Mutating a nanobody against a Lysobacter DUF3247 family protein

The target is a DUF3247 family protein from Lysobacter, or possibly one domain of it: MTQLADRVHTDPAEIRRLSLLIERLPDEGLVDIVLVDGSRQVGVVATRPSLQTFLDAQGNEGANAVLRLEDIRGGDRVAYLWLDEILKVCPLQSDEREFVRPSARRKPTGN

The starting nanobody, numbered sequentially along its chain, is: EVQLVESGGGLVQAGGSLRLSCVASGITLSEHAIAWYRQPPGNERDWVATIRSGPPFPADSVKGRFTVSRDNAKNTLYLQMNSLEPEDTATYYCWDLLDSIWGQGTLVTVSS

In silico complex, binder last:
């Protein structure tokens, strides 16, 4: 059974990267996600995703996955993220949960 | 020491094309997530596109018009801008997203 995606991946190195991102996701817990646009998304992972086969608009088959993030404040809001749009997964600890704030303001400057 | 240096900006008429360059030192570009951002006059920076190990991710506003490519031998990232519009006027920056390193920028002005 094949699902549709905007992007699919067949490159073994990219598939391995996606698998490693999944391994960093908690089975249930808070994460801080860095996206390809540099933005951050903080949310609760309730169900760890798995890589699946999708078709793109041109009929090519390849791997991707969808991560479902729930609002940390317990609302009905849910975000769905394509795994290939994720650069980094940062699991948060329970003591960090007490100090979790909205994503840090984007800054152009670093060290 | 890590540096990113942008170049290739200038004045161009609407509908025209430019190619920007981002030369890196102190890092190997192909091993990092590098993005192009732009800051229109008097406005906040907007994300343009990101490249890492696979195909680039363009922002919706530039999809189909801008292309990101890389020359690993020169450790240089390129932004090919086609079908330029006055709204593309901005200072363009390349950034190492995870290390928060960015350059001085290069100005692109698109006249109508």
């Amino acid at each position: 059974m094949t699902q549709l995606a905007d992007r699919v991946h067949t490159d073994p190195a990219e598939i391995r990267r996606l698998s490693l991102l999944i391994e960093r996701l908690p089975d249930e817990g808070l994460v801080d996600i860095v996206l390809v646009d540099g933005s951050r998304q903080v949310g609760v992972v309730a169900t760890r995703p798995s890589l699946q086969t999708f078709l793109d608009a041109q009929g090519n088959e390849g791997a991707n996955a969808v991560l479902r993030l729930e609002d940390i404040r317990g609302g009905d809001r849910v975000a769905y993220l394509w795994l290939d749009e994720i650069l980094k997964v940062c699991p948060l600890q329970s003591d960090e949960r007490e100090f979790v704030r909205p994503s840090a303001r984007r800054k152009p400057t670093g060290n | 020491e890590v540096q990113l240096v942008e170049s290739g900006g200038g004045l161009v008429q609407a509908g025209g094309s430019l190619r920007l360059s981002c030369v890196a030192s102190g890092i190997t570009l192909s091993e990092h997530a590098i993005a192009w951002y732009r800051q229109p006059p008097g406005n906040e920076r907007d994300w343009v596109a990101t490249i890492r190990s696979g195909p680039p991710f363009p922002a919706d506003s530039v999809k189909g018009r801008f292309t990101v490519s890389r020359d690993n031998a020169k450790n240089t990232l390129y932004l090919q801008m086609n079908s330029l519009e006055p709204e593309d006027t901005a200072t363009y920056y390349c950034w190492d997203l995870l290390d928060s390193i960015w350059g001085q920028g290069t100005l692109v002005t698109v006249s109508s």

Nothing here has been measured at the bench; every structure and every change in binding is a computed prediction.

1. We begin by mutating the nanobody's Thr50 to Asn and Leu98 to Tyr, which is expected to reduce affinity. In the parent, Thr50 in CDR2 rests against the target's Val36 and hydrogen bonds to its backbone, while Leu98 in CDR3 lies along the target's Lys88. Both replacements are larger, and the variant cannot be placed reliably on the target. Either mutation could be responsible.

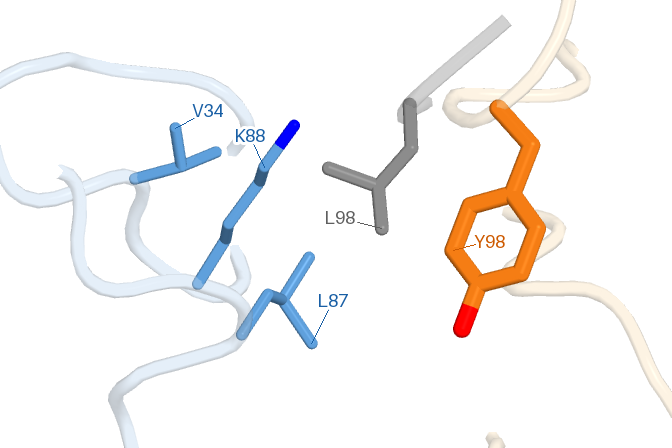
Leu98 to Tyr, overlaid on the parent's pose near Val34, Leu87 and Lys88, with the old side chain gray, the new one orange and target residues blue. These views use one predicted model apiece and draw its polar contacts as dashes; only those that persist from model to model count as bonds in the text.

2. Leu97 to Met and Leu98 to Ser, made together, are expected to lower affinity. These neighboring CDR3 leucines cover Leu87 and Lys88 on a target strand. Methionine is more flexible and serine is small and polar, so the pair may offer a poorer hydrophobic surface, but the binding mode is too uncertain to tell.

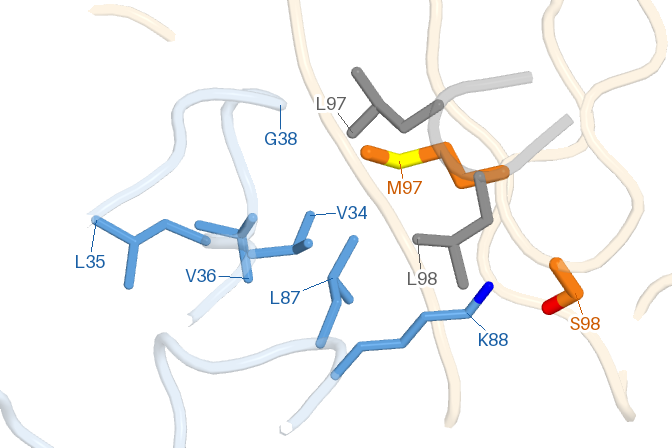
Leu97 to Met and Leu98 to Ser, with target residues including Val34, Leu87 and Lys88.

3. With Thr50 to Val alone, expected affinity falls sharply. Valine has nearly the shape of threonine, with a methyl in place of the hydroxyl. No dependable pose emerges, but we can infer that shape is not enough here, and that the hydrogen bond to the backbone of the target's Val36 probably matters.

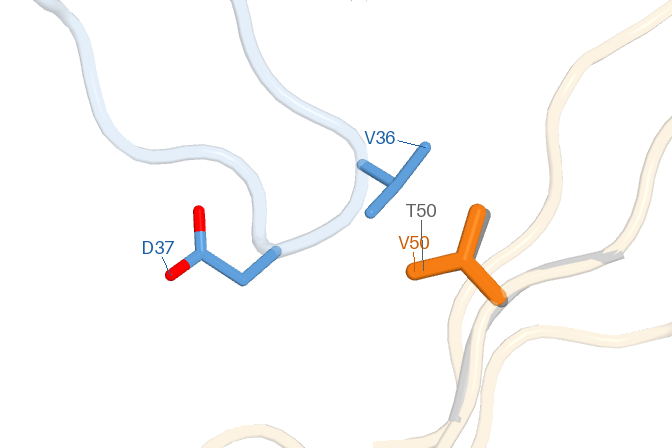
Thr50 to Val, overlaid on the parent's pose beside target Val36 and Asp37.

4. Next come Ser53 to Arg and Phe57 to Tyr, both in CDR2, and the expected effect is reduced affinity. The parent's Ser53 hydrogen bonds to Glu14 on a target helix, and Phe57 nestles among the target's Arg7, Val36, Asp84 and Glu85. Arginine might seem a natural partner for glutamate, but it is also far longer than serine. The variant's position is unresolved, and this pair alone cannot separate the two effects.

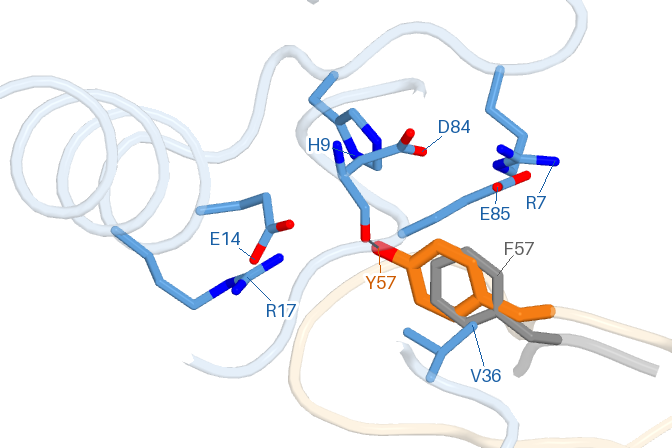
Phe57 to Tyr, with target residues including Arg7, Val36, Asp84 and Glu85.

5. Ser100 to Thr is expected to leave affinity about where it was. This CDR3 serine only grazes Pro108, Thr109 and Asn111 at the target's C-terminal end, and threonine makes no lasting contact. The pose moves, and the nanobody's Trp102 loses touch with Thr109, apparently at little cost. We keep the parent.

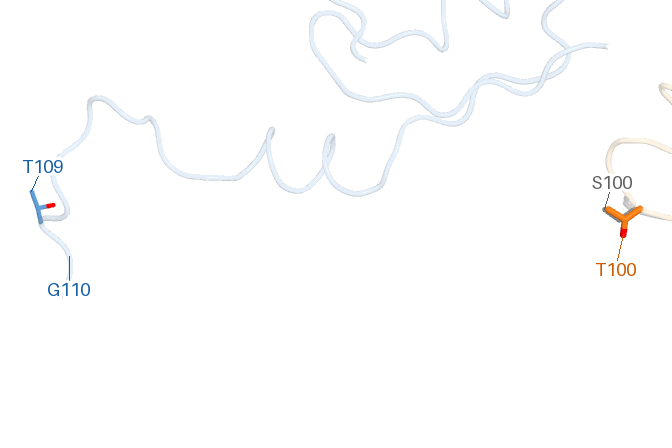
Ser100 to Thr, with target Thr109 and Gly110.

6. Changing Leu97 to Tyr is expected to reduce affinity. The leucine meets the target's Leu87, one aliphatic side chain against another. A broad ring with a polar tip may fit that spot poorly, although the model offers no trustworthy arrangement in which to check.

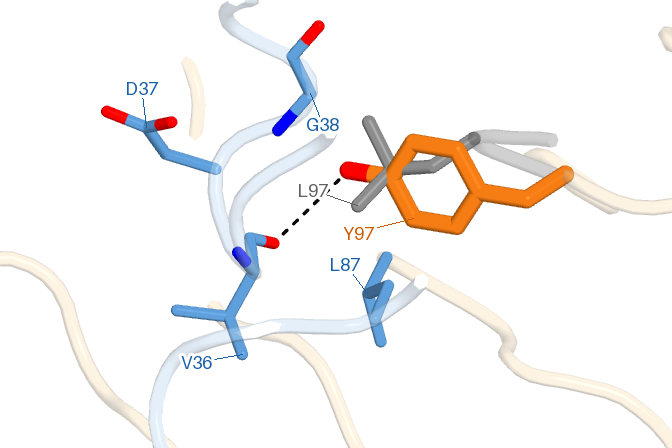
Leu97 to Tyr, with target Val36, Asp37, Gly38 and Leu87.

7. Now we take Phe57 to Tyr by itself, and expected affinity is essentially unchanged. The ring keeps its contacts with the target's Arg7, Val36, Asp84 and Glu85, and gains hydrogen bonds to the side chain and backbone of Asp84. Meanwhile the pose shifts, parting the nanobody's Trp95 from Pro108 and Trp102 from Thr109. New hydrogen bonds need not bring a net gain, since polar groups must shed water to form them. The parent stays, and Arg53 becomes the likelier cause of the loss in variant 4.

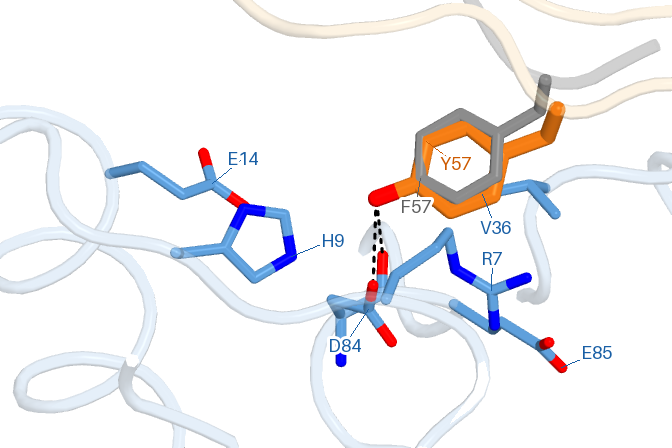
Phe57 to Tyr, with target residues including Arg7, Val36 and Asp84.

8. For Ala33 to Gly, in CDR1, we expect weaker affinity. The alanine's methyl group touches the target's Leu87, which CDR3 also contacts. Glycine removes that methyl and loosens the backbone, either of which might explain why the variant finds no well-defined position.

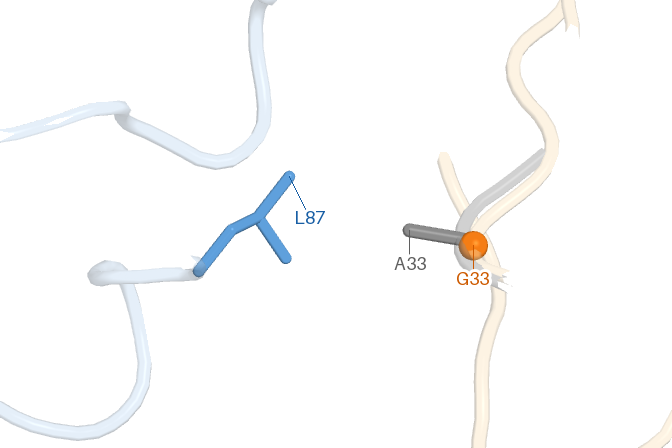
Ala33 to Gly, overlaid on the parent's pose next to target Leu87.

9. Arg52 to Asp is expected to reduce affinity greatly. The parent's Arg52, in CDR2, lies against the target's Arg17, so on charge alone a reversal looks attractive. But aspartate is much shorter, and the target also has the acidic Glu14 and Asp84 in this region. Lost reach and new repulsion are both plausible, though neither can be confirmed without a reliable pose.

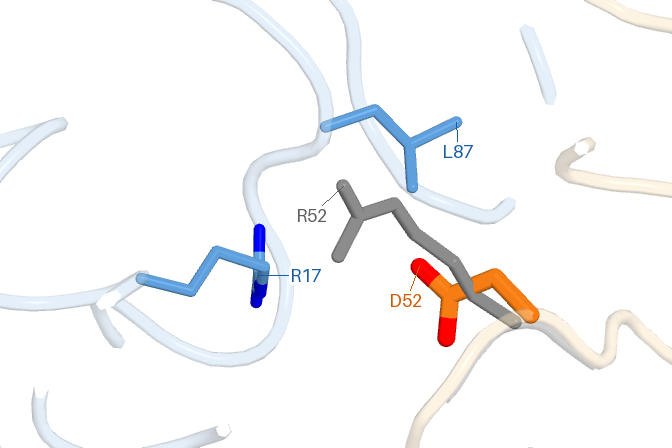
Arg52 to Asp, overlaid on the parent's pose near target Arg17 and Leu87.

10. Ser53 to Gly together with Ser100 to Asn is expected to enhance affinity. Gly53 gives up the hydrogen bond to the target's Glu14 and merely brushes that residue and Asp11, while Asn100 has no persistent partner. As the pose shifts, the nanobody's Arg52 gains a hydrogen bond to the backbone of Asp84, and Trp95 and Trp102 leave Pro108 and Thr109, respectively. Glycine may let CDR2 settle more comfortably, but neither mutation is tested alone. This variant becomes the parent.

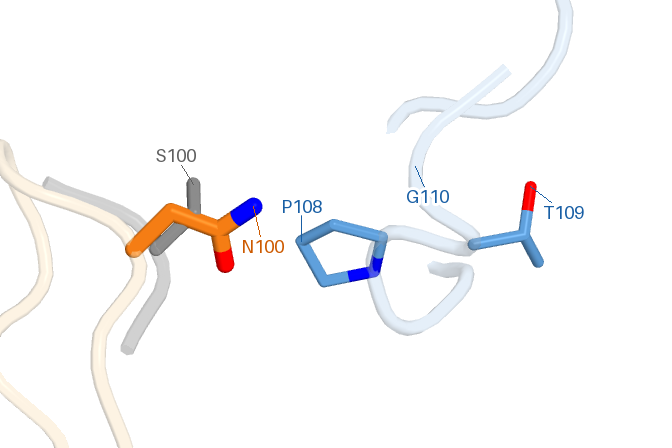
Ser100 to Asn, with target Pro108, Thr109 and Gly110.

11. On this parent, Leu97 to Gly brings a large drop in expected affinity. The side chain that covered the target's Leu87 is gone, and the model no longer settles on a binding mode. We can infer that CDR3 needs some hydrophobic bulk here, and the extra flexibility of glycine may add to the cost.

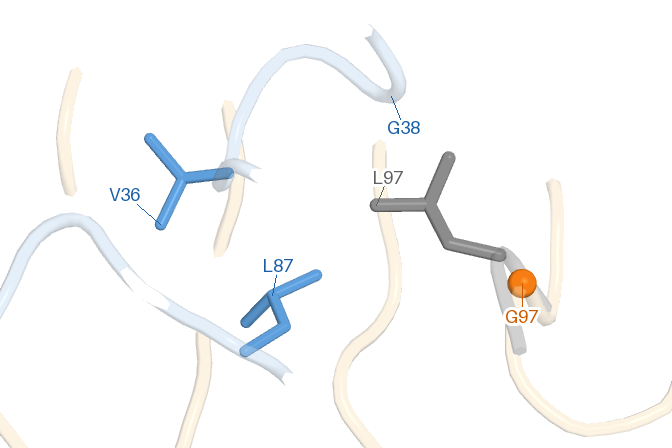
Leu97 to Gly, overlaid on the parent's pose near target Val36, Gly38 and Leu87.

12. Combining Thr50 to Ser with Phe57 to Leu is expected to cut affinity severely. Both parent residues touch the target's Val36. Serine keeps a hydroxyl but lacks threonine's methyl, and leucine is hydrophobic but lacks the flat ring. Two modest-looking mutations may therefore thin out the same patch, but the variant's placement is uncertain and we cannot divide the blame.

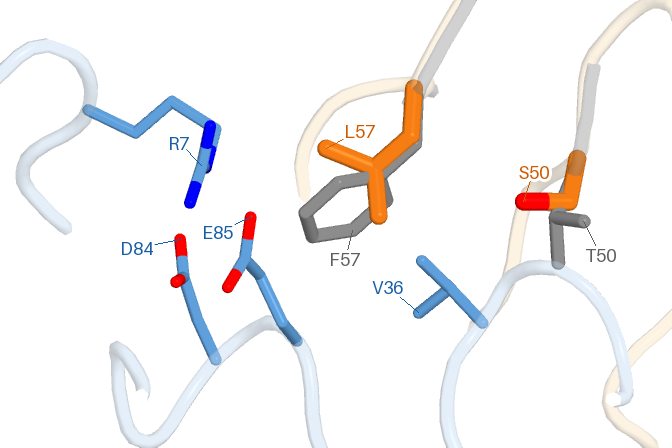
Phe57 to Leu and Thr50 to Ser, overlaid on the parent's pose with target Arg7, Val36, Asp84 and Glu85.

13. Leu97 to Ile is expected to enhance affinity greatly. Isoleucine keeps the contact with the target's Leu87 and also reaches Gly38, and in the shifted pose the nanobody's Trp95 comes to rest on Gly38 too. A target glycine leaves its backbone open to close approach. Isoleucine is the same size as leucine but branches nearer the backbone, which seems to suit this surface in a way that tyrosine and glycine do not. We carry Ile97 forward.

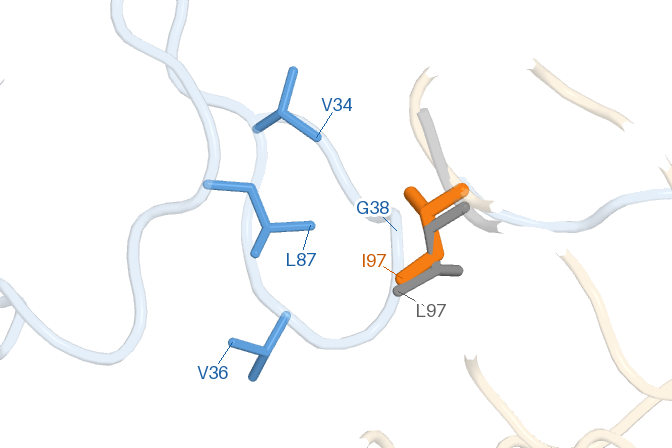
Leu97 to Ile, with target Val34, Val36, Gly38 and Leu87.

14. Mutating Pro55 to Ile, in CDR2, yields a large gain in expected affinity. The proline had no consistent contact with the target, whereas isoleucine leans on His9 and Glu14. Even these polar residues offer a ring face and methylene groups for a hydrophobic side chain to cover. The nanobody's Arg52 also gains contact with the target's Leu87, perhaps because the loop relaxes without proline. Ile55 joins the parent.

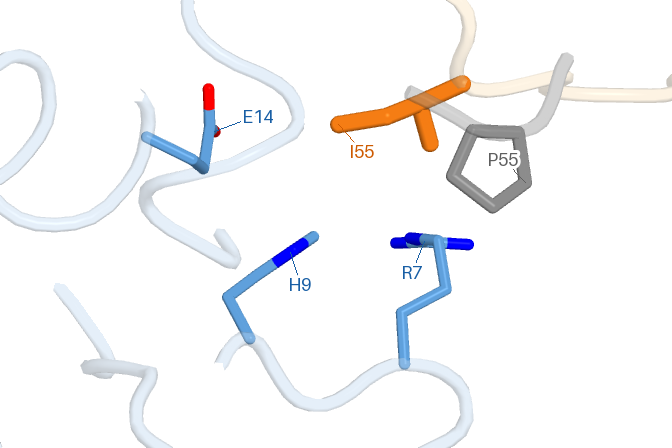
Pro55 to Ile, with target Arg7, His9 and Glu14.

15. When we pair Phe57 to Val with Trp95 to Tyr, affinity is expected to be much lower. Valine is far smaller than the ring that spanned the target's Arg7, Val36, Asp84 and Glu85, and tyrosine offers less surface than the tryptophan over Gly38. Both CDR2 and CDR3 may lose their grip, but no convincing pose shows which matters more.

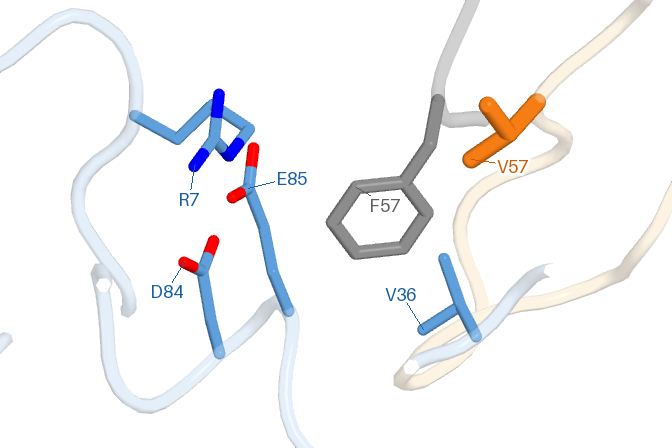
Phe57 to Val, with target Arg7, Val36, Asp84 and Glu85.

16. Phe57 to Ile, on its own, is expected to reduce affinity steeply. Here we can see what changes: the pose shifts, and isoleucine still touches the target's Arg7 and Val36 but no longer reaches Asp84 or Glu85. Since tyrosine was tolerated, the site appears to need the length and flat face of an aromatic ring.

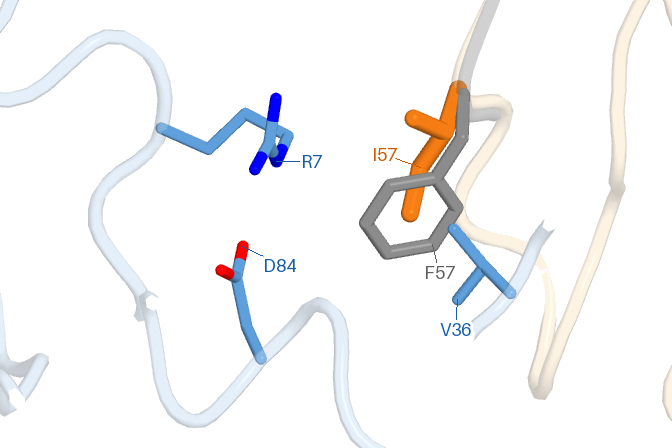
Phe57 to Ile, with the parent overlaid on the new pose near target Arg7, Val36 and Asp84.

17. The expected result of Arg52 to Met is reduced affinity. In the current parent, Arg52 forms a salt bridge with the target's Glu14, hydrogen bonds to the backbone of Asp84, and lies against Arg17 and Leu87. Methionine preserves the contacts with Arg17 and Leu87 and removes the like-charge pairing, but loses the salt bridge and hydrogen bond. Those interactions seem to outweigh any repulsion from Arg17.

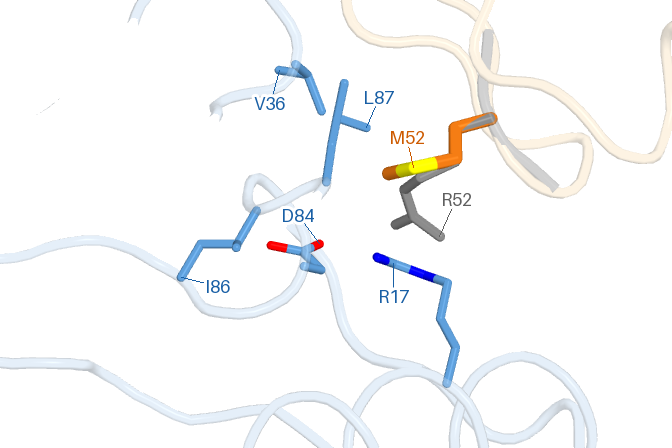
Arg52 to Met, with the parent overlaid on the new pose near target residues including Arg17, Asp84 and Leu87.

18. Arg52 to Lys is expected to lower affinity as well. Lysine retains the Glu14 salt bridge, the hydrogen bond to the Asp84 backbone and the contacts with the target's Arg17 and Leu87, so the contacts do not explain the loss. Possibly arginine's flat guanidinium group stacks against Arg17 and bonds with better geometry.

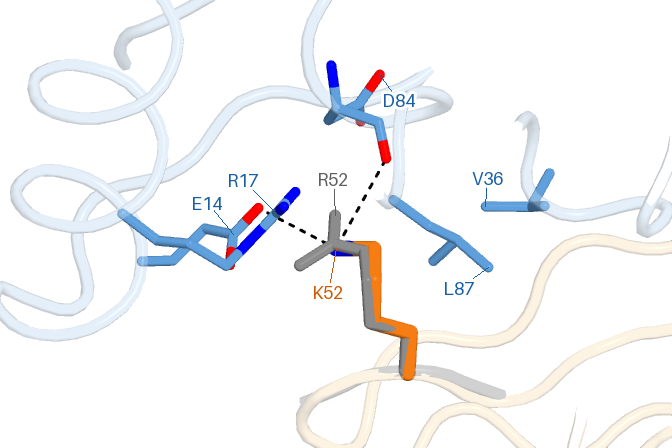
Arg52 to Lys, with target residues including Glu14, Arg17, Asp84 and Leu87.

19. Phe57 to Arg is expected to weaken affinity drastically. A positive charge might complement the target's Asp84 and Glu85, but it would also sit near Arg7 and replace the ring that covers Val36. The variant cannot be positioned with confidence, and the result again suggests that this site prefers an aromatic residue.

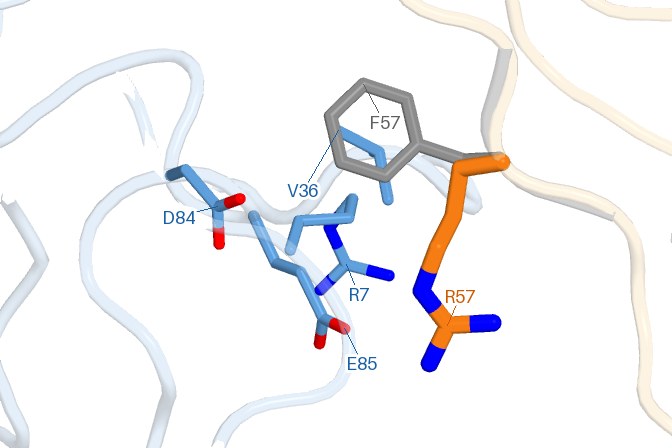
Phe57 to Arg, overlaid on the parent's pose with target Arg7, Val36, Asp84 and Glu85.

The best design overall is variant 14, which carries Ser53 to Gly, Pro55 to Ile, Leu97 to Ile and Ser100 to Asn. Its interface is modelled with confidence, and its expected affinity is far above that of the starting nanobody.

Its sequence is: EVQLVESGGGLVQAGGSLRLSCVASGITLSEHAIAWYRQPPGNERDWVATIRGGIPFPADSVKGRFTVSRDNAKNTLYLQMNSLEPEDTATYYCWDILDNIWGQGTLVTVSS

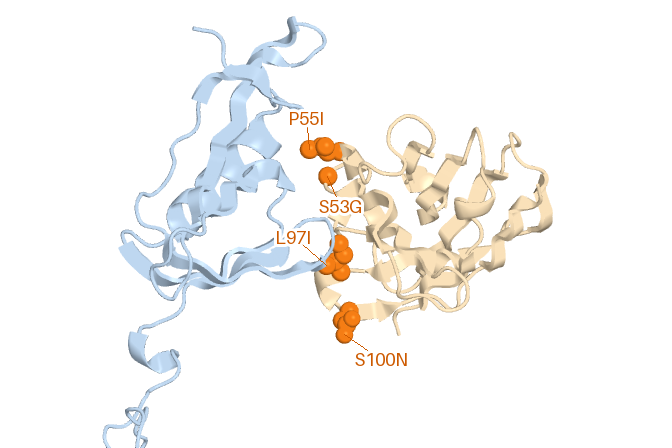
The final complex, with the target pale blue, the nanobody pale orange and the side chains that differ from the start as orange spheres.

So what does this target want? The predictions favor close hydrophobic cover of its Val36, Gly38 and Leu87. On the nanobody, that means isoleucine at 97, supported by Ala33, Trp95 and Leu98, the last spanning the target's Val34, Leu87 and Lys88. In CDR2 they favor threonine at 50 to bond with the Val36 backbone, arginine at 52 to link Glu14 and Asp84, isoleucine at 55 against His9 and Glu14, and phenylalanine or tyrosine at 57.

The nanobody's framework also takes part, although it was never varied: Tyr37 bonds to the backbone of the target's Asp37, Trp47 covers Val36 and Asp37, and Lys63 forms a salt bridge with Asp6. Gly53 and Asn100 are favored only as a pair, and contact with the target's C-terminal end appears dispensable.

The predictions argue against losing the hydroxyl at 50 or the ring at 57, placing glycine at 33 or 97 or tyrosine at 97, and probably arginine at 53. They also favor keeping Arg52, even beside the target's Arg17, over aspartate, methionine or lysine.